Biochemist: A glutamate at the end of an acidic helix lies in the middle of this site on Cdc25, a dual specificity phosphatase from Phytophthora citrophthora.

The target sequence is: MPTPEELHGVERISVNDLARVLRSDAESPVIVDVRDEDFELEGHIVNAEHVPSGAFNDDAAVDALVAKFGNKLEIIFHCGHSVTRGPACALRFIERAEAAGVKPHVCILDGGFADFAEVRGLPEEL

The starting nanobody is: QVQLQESGGGLVQPGGSLRLSCIASGRDVNLRSMGWFRQVPGKERTFVSGIRWSSGHTYYVNSVKGRFTISRDRAKNTVYLQMNSLKPEDTAVYYCAAATPDSDEIYWGQGTQVTVSS

A model of the two together, with the target as the first chain:
Amino acid sequence: MPTPEELHGVERISVNDLARVLRSDAESPVIVDVRDEDFELEGHIVNAEHVPSGAFNDDAAVDALVAKFGNKLEIIFHCGHSVTRGPACALRFIERAEAAGVKPHVCILDGGFADFAEVRGLPEEL
Amino acid sequence: QVQLQESGGGLVQPGGSLRLSCIASGRDVNLRSMGWFRQVPGKERTFVSGIRWSSGHTYYVNSVKGRFTISRDRAKNTVYLQMNSLKPEDTAVYYCAAATPDSDEIYWGQGTQVTVSS
């Protein structure tokens, strides 16, 4: 479980702010959903990249994600509630991005998918 | 915290029907979603259908749309899967799954065998 000290300075984005971005004509952020079977069982944010949290234990797997997404405007991590899995994966991504010499804009979706699913009219799919 | 018990599996001919049930029990059961996954030996467990507990919104994998119907009885903490027009490729162990608002863990049942064979 990430400590408050480890998470210091890691930005959180609210569901309402994400909704504003998703409804705009601006380039969509990369959304990384680190849930497991709950990705399918409860549905997910449209176009979210599904990367189960266990993959973040492998440096090579995280380095591949950094290569793929490290230059994007914004990368948002979340799990069900964004308390444990989402924050831990975000920190791993930041660590490997730093090792690769890149500084991506990384956020955690505050409240996770649970809060996202409670706001009507937001885009979600199976 | 949450225990799941499936029932309703069995042997049926192609084109037949079965109804699966899954009861959630435990201390202070509070469900966010329930659903069904299935597994063929030697393959990964795959999603079949889910239902959000409060709203009743349902999800289905494309291969079962129009043939399977998920429903719930909130008073009994029970989810159902009505399986019609069954095909041999529906043969699998069917697992009940549940999610709760206060945990990131998925709770699983023990599985019930469905066999579709002539």
């Amino acid at each position: 479980m990430p400590t408050p000290e480890e998470l210091h300075g890691v930005e959180r984005i609210s569901v309402n702010d994400l909704a504003r971005v998703l409804r705009s004509d601006a380039e969509s952020p990369v959304i990384v959903d680190v849930r497991d079977e709950d990705f399918e069982l409860e549905g997910h944010i449209v176009n979210a990249e599904h990367v189960p949290s266990g993959a973040f234990n492998d440096d090579a797997a995280v380095d591949a994600l950094v290569a793929k997404f490290g230059n994007k405007l914004e990368i948002i991590f979340h799990c069900g509630h964004s308390v444990t899995r989402g924050p831990a994966c975000a920190l791993r991504f930041i660590e490997r991005a730093e090792a690769a010499g890149v500084k991506p804009h990384v956020c955690i979706l505050d409240g996770g998918f649970a809060d996202f699913a409670e706001v009507r009219g937001l885009p979600e799919e199976l | 915290q949450v225990q799941l018990q499936e029932s309703g599996g069995g042997l049926v001919q192609p084109g037949g029907s079965l109804r699966l049930s899954c009861i959630a029990s435990g201390r202070d059961v509070n469900l966010r979603s329930m659903g069904w996954f299935r597994q063929v030996p030697g393959k990964e467990r795959t999603f079949v259908s889910g239902i959000r507990w409060s709203s009743g919104h349902t999800y289905y994998v494309n291969s079962v749309k129009g043939r399977f119907t998920i429903s719930r009885d909130r008073a009994k903490n029970t989810v159902y899967l009505q399986m019609n027009s069954l095909k041999p490729e529906d043969t699998a162990v069917y697992y009940c799954a549940a999610a709760t608002p206060d945990s990131d863990e998925i709770y699983w049942g023990q599985g019930t065998q469905v066999t579709v064979s002539s």

Structural biologist: That is the target's Glu42, numbering each chain sequentially rather than by an antibody scheme. Every structure and effect on binding here is computed, not measured.

Biochemist: What does Y59K+A99L do to the nanobody? Tyr59 in CDR2 rests on the target's Leu126, and Ala99 in CDR3 on Glu42.

Structural biologist: It is expected to help, and becomes the baseline. Lys59 keeps Leu126 and hydrogen-bonds to the target's backbone at Glu40, Leu41 and Glu42, while Leu99 covers Asp38, Leu41 and Glu42. A positive charge and fuller packing both plausibly suit this acidic helix, but their shares can't be separated.

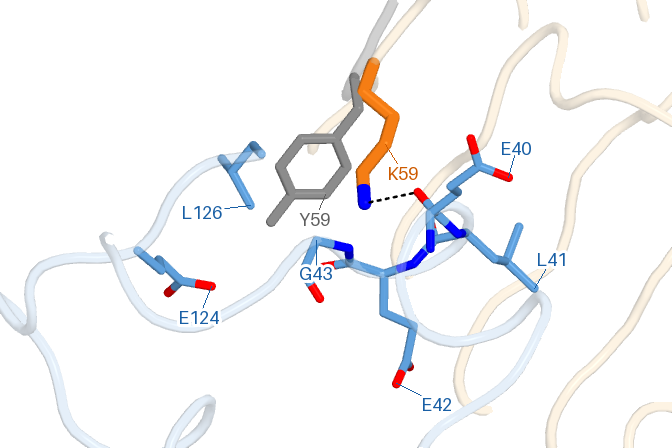
Y59K near the target's Glu40, Leu41, Glu42 and Leu126, with the old side chain gray, the new one orange and target residues blue. Throughout, dashed lines are the polar contacts of just the one model drawn; the text follows the consensus of the predictions, so the two can differ.

Biochemist: And S33T+D102E? Ser33 in CDR1 touches the target's Leu41 and hydrogen-bonds to Glu42; Asp102 in CDR3 grazes His81.

Structural biologist: No real difference is expected, so the baseline stays. Thr33 keeps a hydroxyl and the same contacts, and Glu102 remains peripheral.

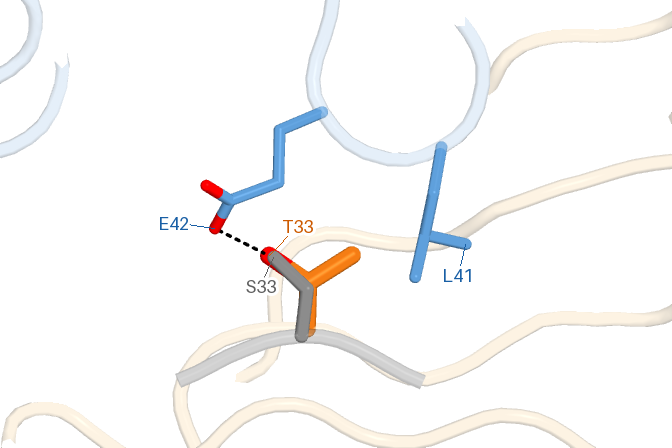
S33T beside the target's Leu41 and Glu42.

Biochemist: What about T58Q, at a CDR2 position with no stable target contact?

Structural biologist: Predicted binding is about level, and the change isn't kept. Gln58 finds no lasting partner either.

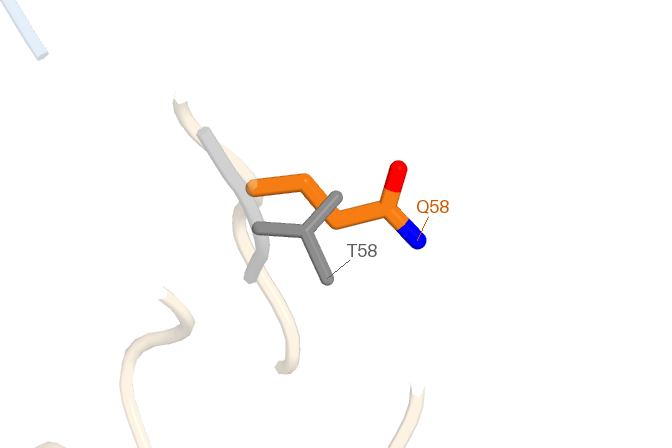
T58Q, with no target residue near enough to draw.

Biochemist: Arg32 in CDR1 forms a salt bridge with Glu42 and leans on the target's Ala114. What happens with R32N?

Structural biologist: That is expected to hurt. Asn32 hydrogen-bonds to Glu42 but gives up the salt bridge and Ala114, and the binder's Asp104 loses its hydrogen bond to His81. A short, neutral amide probably can't replace arginine's reach and charge.

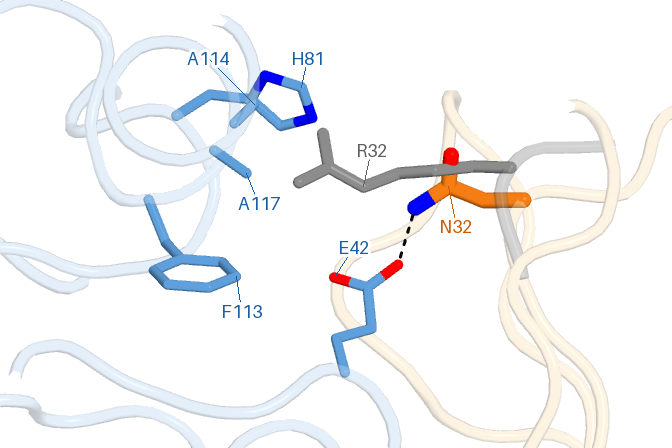
R32N near the target's Glu42, His81 and Ala114.

Biochemist: Take R32S+S33H+P101A. It replaces both CDR1 partners of Glu42, plus the CDR3 proline whose backbone bonds to the target's His81.

Structural biologist: Together they are expected to hurt. Ser32 has no stable contact, His33 packs without bonding to Glu42, and Ala101 only brushes His81. The binder's Arg52 also loses its bonds. Weaker engagement of Glu42 is a likely cause, though no single change can be blamed.

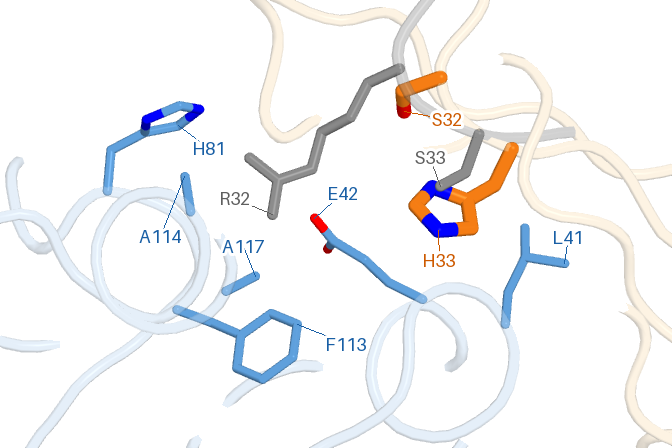
R32S+S33H near the target's Leu41, Glu42 and Ala114.

Biochemist: How does H57D+P101T+S103N fare? His57 in CDR2 has no regular partner, Pro101 makes that backbone bond, and Ser103 skims His81.

Structural biologist: This design is expected to help and takes over as the baseline. The changed positions make much the same contacts as before, but the binder's Asp104 gains a hydrogen bond to the backbone of the target's Gly80, and Lys59 reaches Gly43. CDR3 may settle better, though the credit belongs to the set.

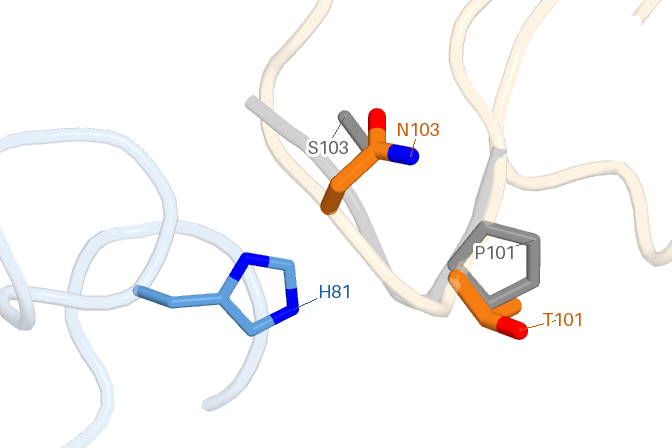
P101T+S103N beside the target's His81.

Biochemist: Arg32 now also hydrogen-bonds to His81, alongside its Glu42 and Ala114 contacts. What does R32Y do?

Structural biologist: It is expected to hurt badly, and no reliable binding arrangement emerges. Tyrosine is large but uncharged, so size alone seems insufficient here.

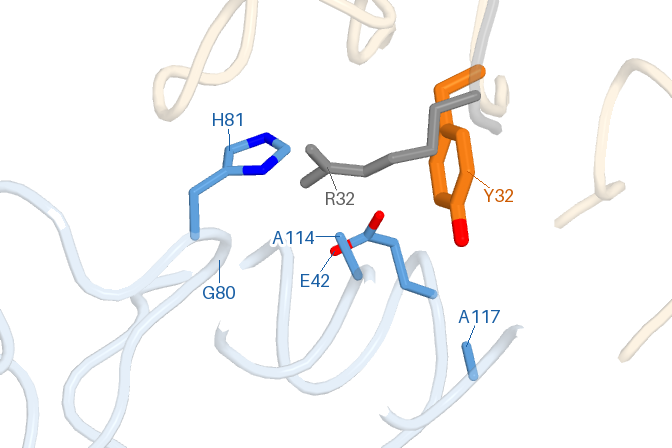
R32Y near the target's Glu42, His81 and Ala114.

Biochemist: And R52A? This CDR2 arginine bonds to the backbone of Glu42 and forms a salt bridge with the target's Glu124.

Structural biologist: Expect it to hurt. Ala52 reaches neither, and the binder's Thr101 loses its backbone bond to His81. The long, positive side chain probably ties two acidic parts of the site together.

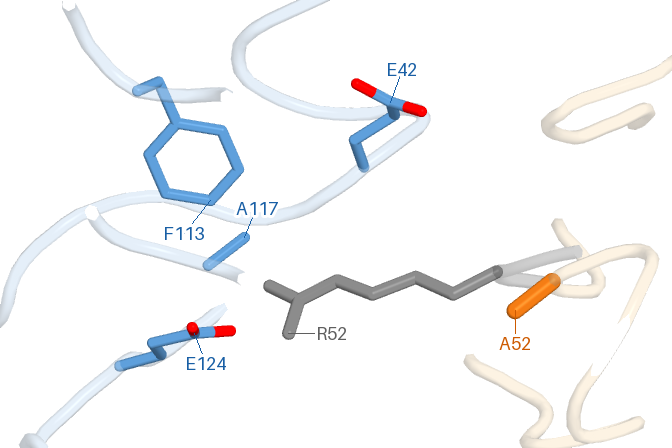
R52A near the target's Glu42 and Glu124.

Biochemist: What of S33D, where serine's hydroxyl bonds to Glu42?

Structural biologist: The change is expected to hurt severely, leaving no trustworthy model of the complex. Aspartate would put a negative charge against Glu42 in place of a hydrogen-bond donor, so repulsion is likely.

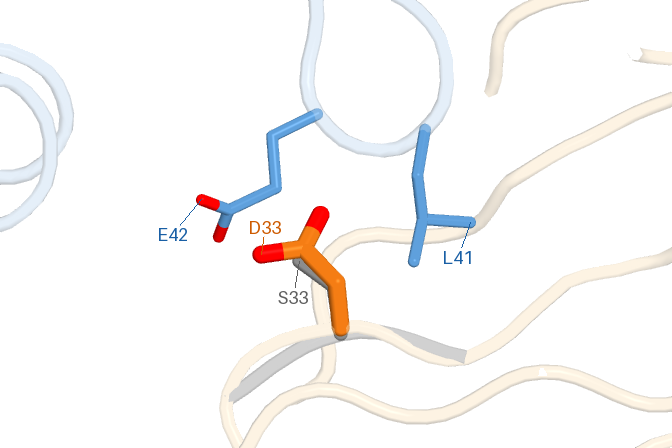
S33D overlaid on the earlier pose, beside the target's Leu41 and Glu42.

Biochemist: Met34 in CDR1 makes only glancing contact with the target's Leu41. How does M34S do?

Structural biologist: It is expected to help, giving a new baseline. Ser34 is just as marginal, but the binder's Ser54 gains a hydrogen bond to the target's Glu118. The loops may adjust indirectly; the contacts at position 34 don't explain it.

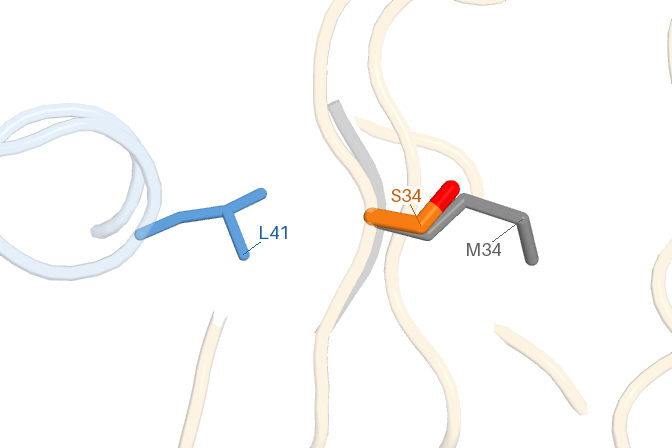
M34S near the target's Leu41.

Biochemist: Consider R32N+S33D+R52M. All three original residues bond to Glu42, with Arg32 also touching Ala114 and Arg52 pairing with Glu124.

Structural biologist: That is expected to hurt heavily, and the nanobody can't be placed with confidence. Removing two positive charges and adding a negative one probably suits this acidic surface poorly. R32N and S33D are each unfavorable alone, so methionine's part is unknown.

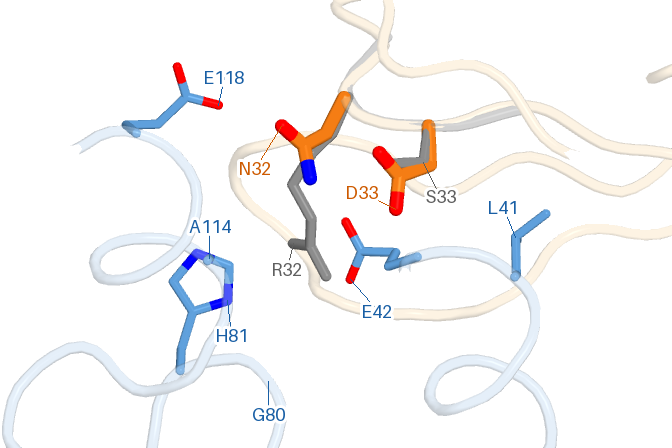
R32N+S33D overlaid on the earlier pose, near the target's Glu42, Ala114 and Glu118.

Biochemist: What about N103D+D104T in CDR3? Asn103 hardly meets His81, while Asp104 packs against and hydrogen-bonds to the target's Gly80 and His81.

Structural biologist: The pair is expected to hurt a great deal. Asp103 stays marginal, and Thr104 merely rests on His81. The binder's Ser54 and Lys59 lose hydrogen bonds too. Aspartate's carboxylate probably fits that target loop better than threonine can, although the changes aren't separated.

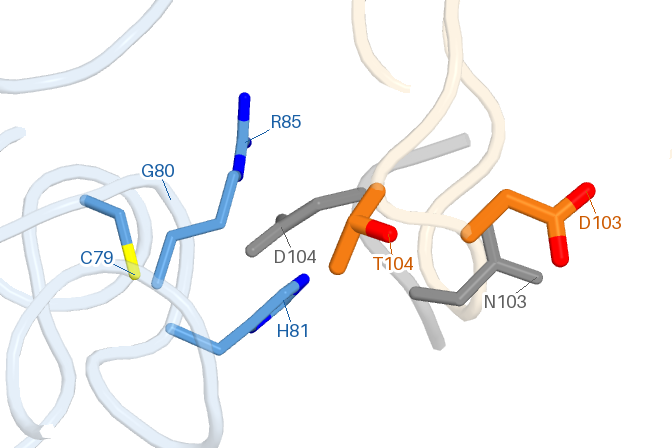
N103D+D104T near the target's Gly80, His81 and Arg85.

Biochemist: And S54Y, at the CDR2 serine that bonds to the target's Glu118?

Structural biologist: This one is expected to hurt. Tyr54 finds no stable contact, while the binder's Arg32 leaves Ala114 and Thr101 loses its bond to His81. The ring probably carries its hydroxyl too far out for Glu118.

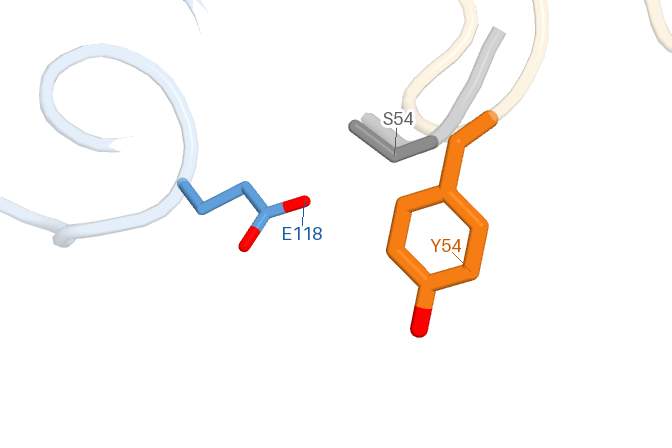
S54Y beside the target's Glu118.

Biochemist: Gly35 in CDR1 and Gly50 in CDR2 scarcely touch the target's Leu41. What comes of G35A+G50V?

Structural biologist: They are expected to hurt substantially. Both new side chains pack on Leu41, and Val50 also on Leu126, but the nanobody shifts. Arg32 loses its salt bridge to Glu42 and Ser33 its hydrogen bond. The added bulk seems to take up room that Leu41 needs.

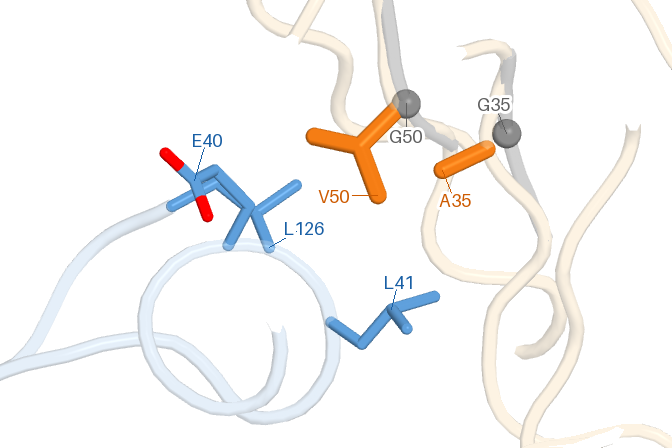
G35A+G50V near the target's Glu40, Leu41 and Leu126, with the old binder overlaid on the new pose.

Biochemist: How about K59R+T101A? Lys59 bonds to the Glu42 backbone and touches Gly43 and Leu126; Thr101's backbone bonds to His81.

Structural biologist: The expected effect is neutral, so the baseline stands. Arg59 packs similarly and bonds to the target's backbone at Glu40 and Leu41 instead. Ala101 keeps the His81 bond, which needs no particular side chain.

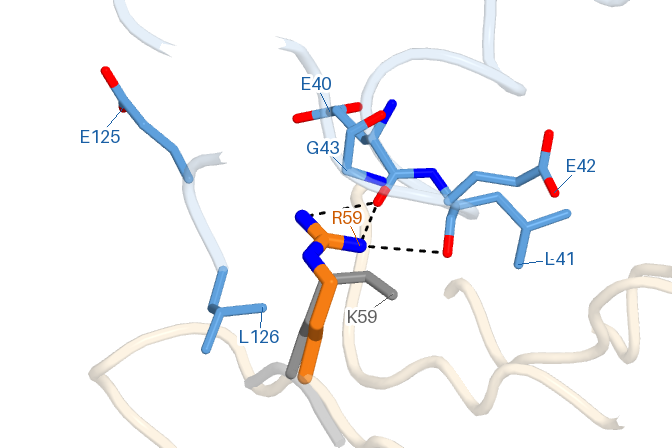
K59R near the target's Glu40, Leu41, Glu42 and Leu126.

Biochemist: And V29I+S33A+L99K? Val29 in CDR1 has no consistent contact, Ser33 bonds to Glu42, and Leu99 lies against Asp38, Leu41 and Glu42.

Structural biologist: The combination is expected to hurt sharply, with no dependable docked structure. Ala33 lacks the hydroxyl, and Lys99 would bring a charge against the greasy Leu41. Either could matter, and Ile29 can't be excluded.

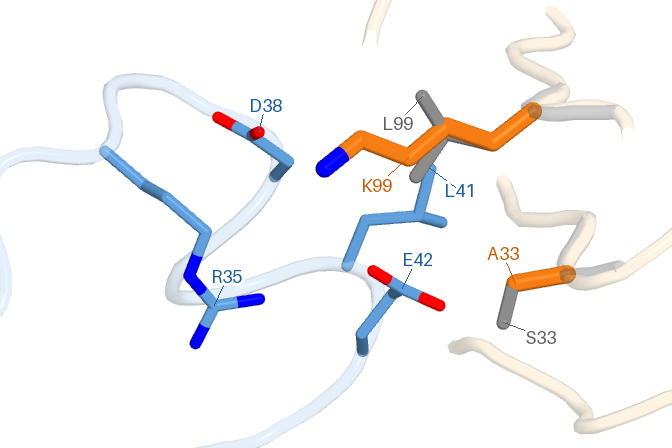
S33A+L99K overlaid on the earlier pose, near the target's Asp38, Leu41 and Glu42.

Biochemist: Which design comes out best overall?

Structural biologist: The one carrying M34S+H57D+Y59K+A99L+P101T+S103N. It is predicted to bind far better than the start, with a confidently modelled interface.

Its sequence is: QVQLQESGGGLVQPGGSLRLSCIASGRDVNLRSSGWFRQVPGKERTFVSGIRWSSGDTKYVNSVKGRFTISRDRAKNTVYLQMNSLKPEDTAVYYCAALTTDNDEIYWGQGTQVTVSS

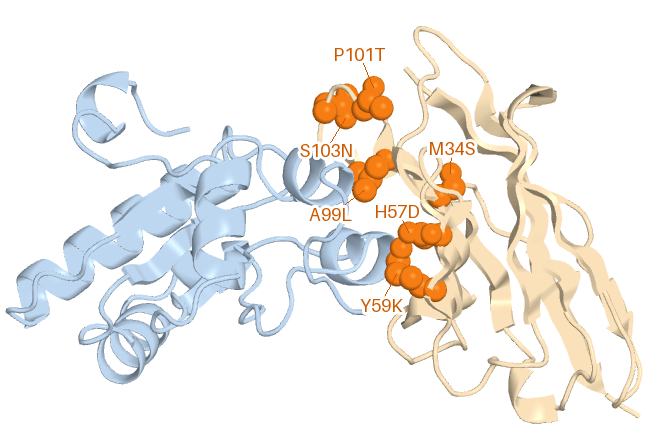
The final complex, with the target pale blue, the binder pale orange and side chains differing from the start as orange spheres.

Biochemist: So what does this target want from a binder?

Structural biologist: The predictions favor positive charges and hydrogen-bond donors around the target's Glu42: arginine at binder position 32, a small hydroxyl at 33, arginine at 52 reaching to Glu124, and lysine or arginine at 59. They also favor Ser54 facing the target's Glu118, Asp104 against its Gly80 and His81, and serine over methionine at 34.

Hydrophobic packing completes the modelled interface, with the binder's Leu99, Ile106 and framework Phe37, Phe47 and Trp108 covering the target's helix from Glu37 to Leu41. The things to avoid are an acid at binder position 33, loss of either arginine, a bulky ring at 54, and enlarging both glycines at 35 and 50, where extra packing comes at the expense of the bonds to Glu42.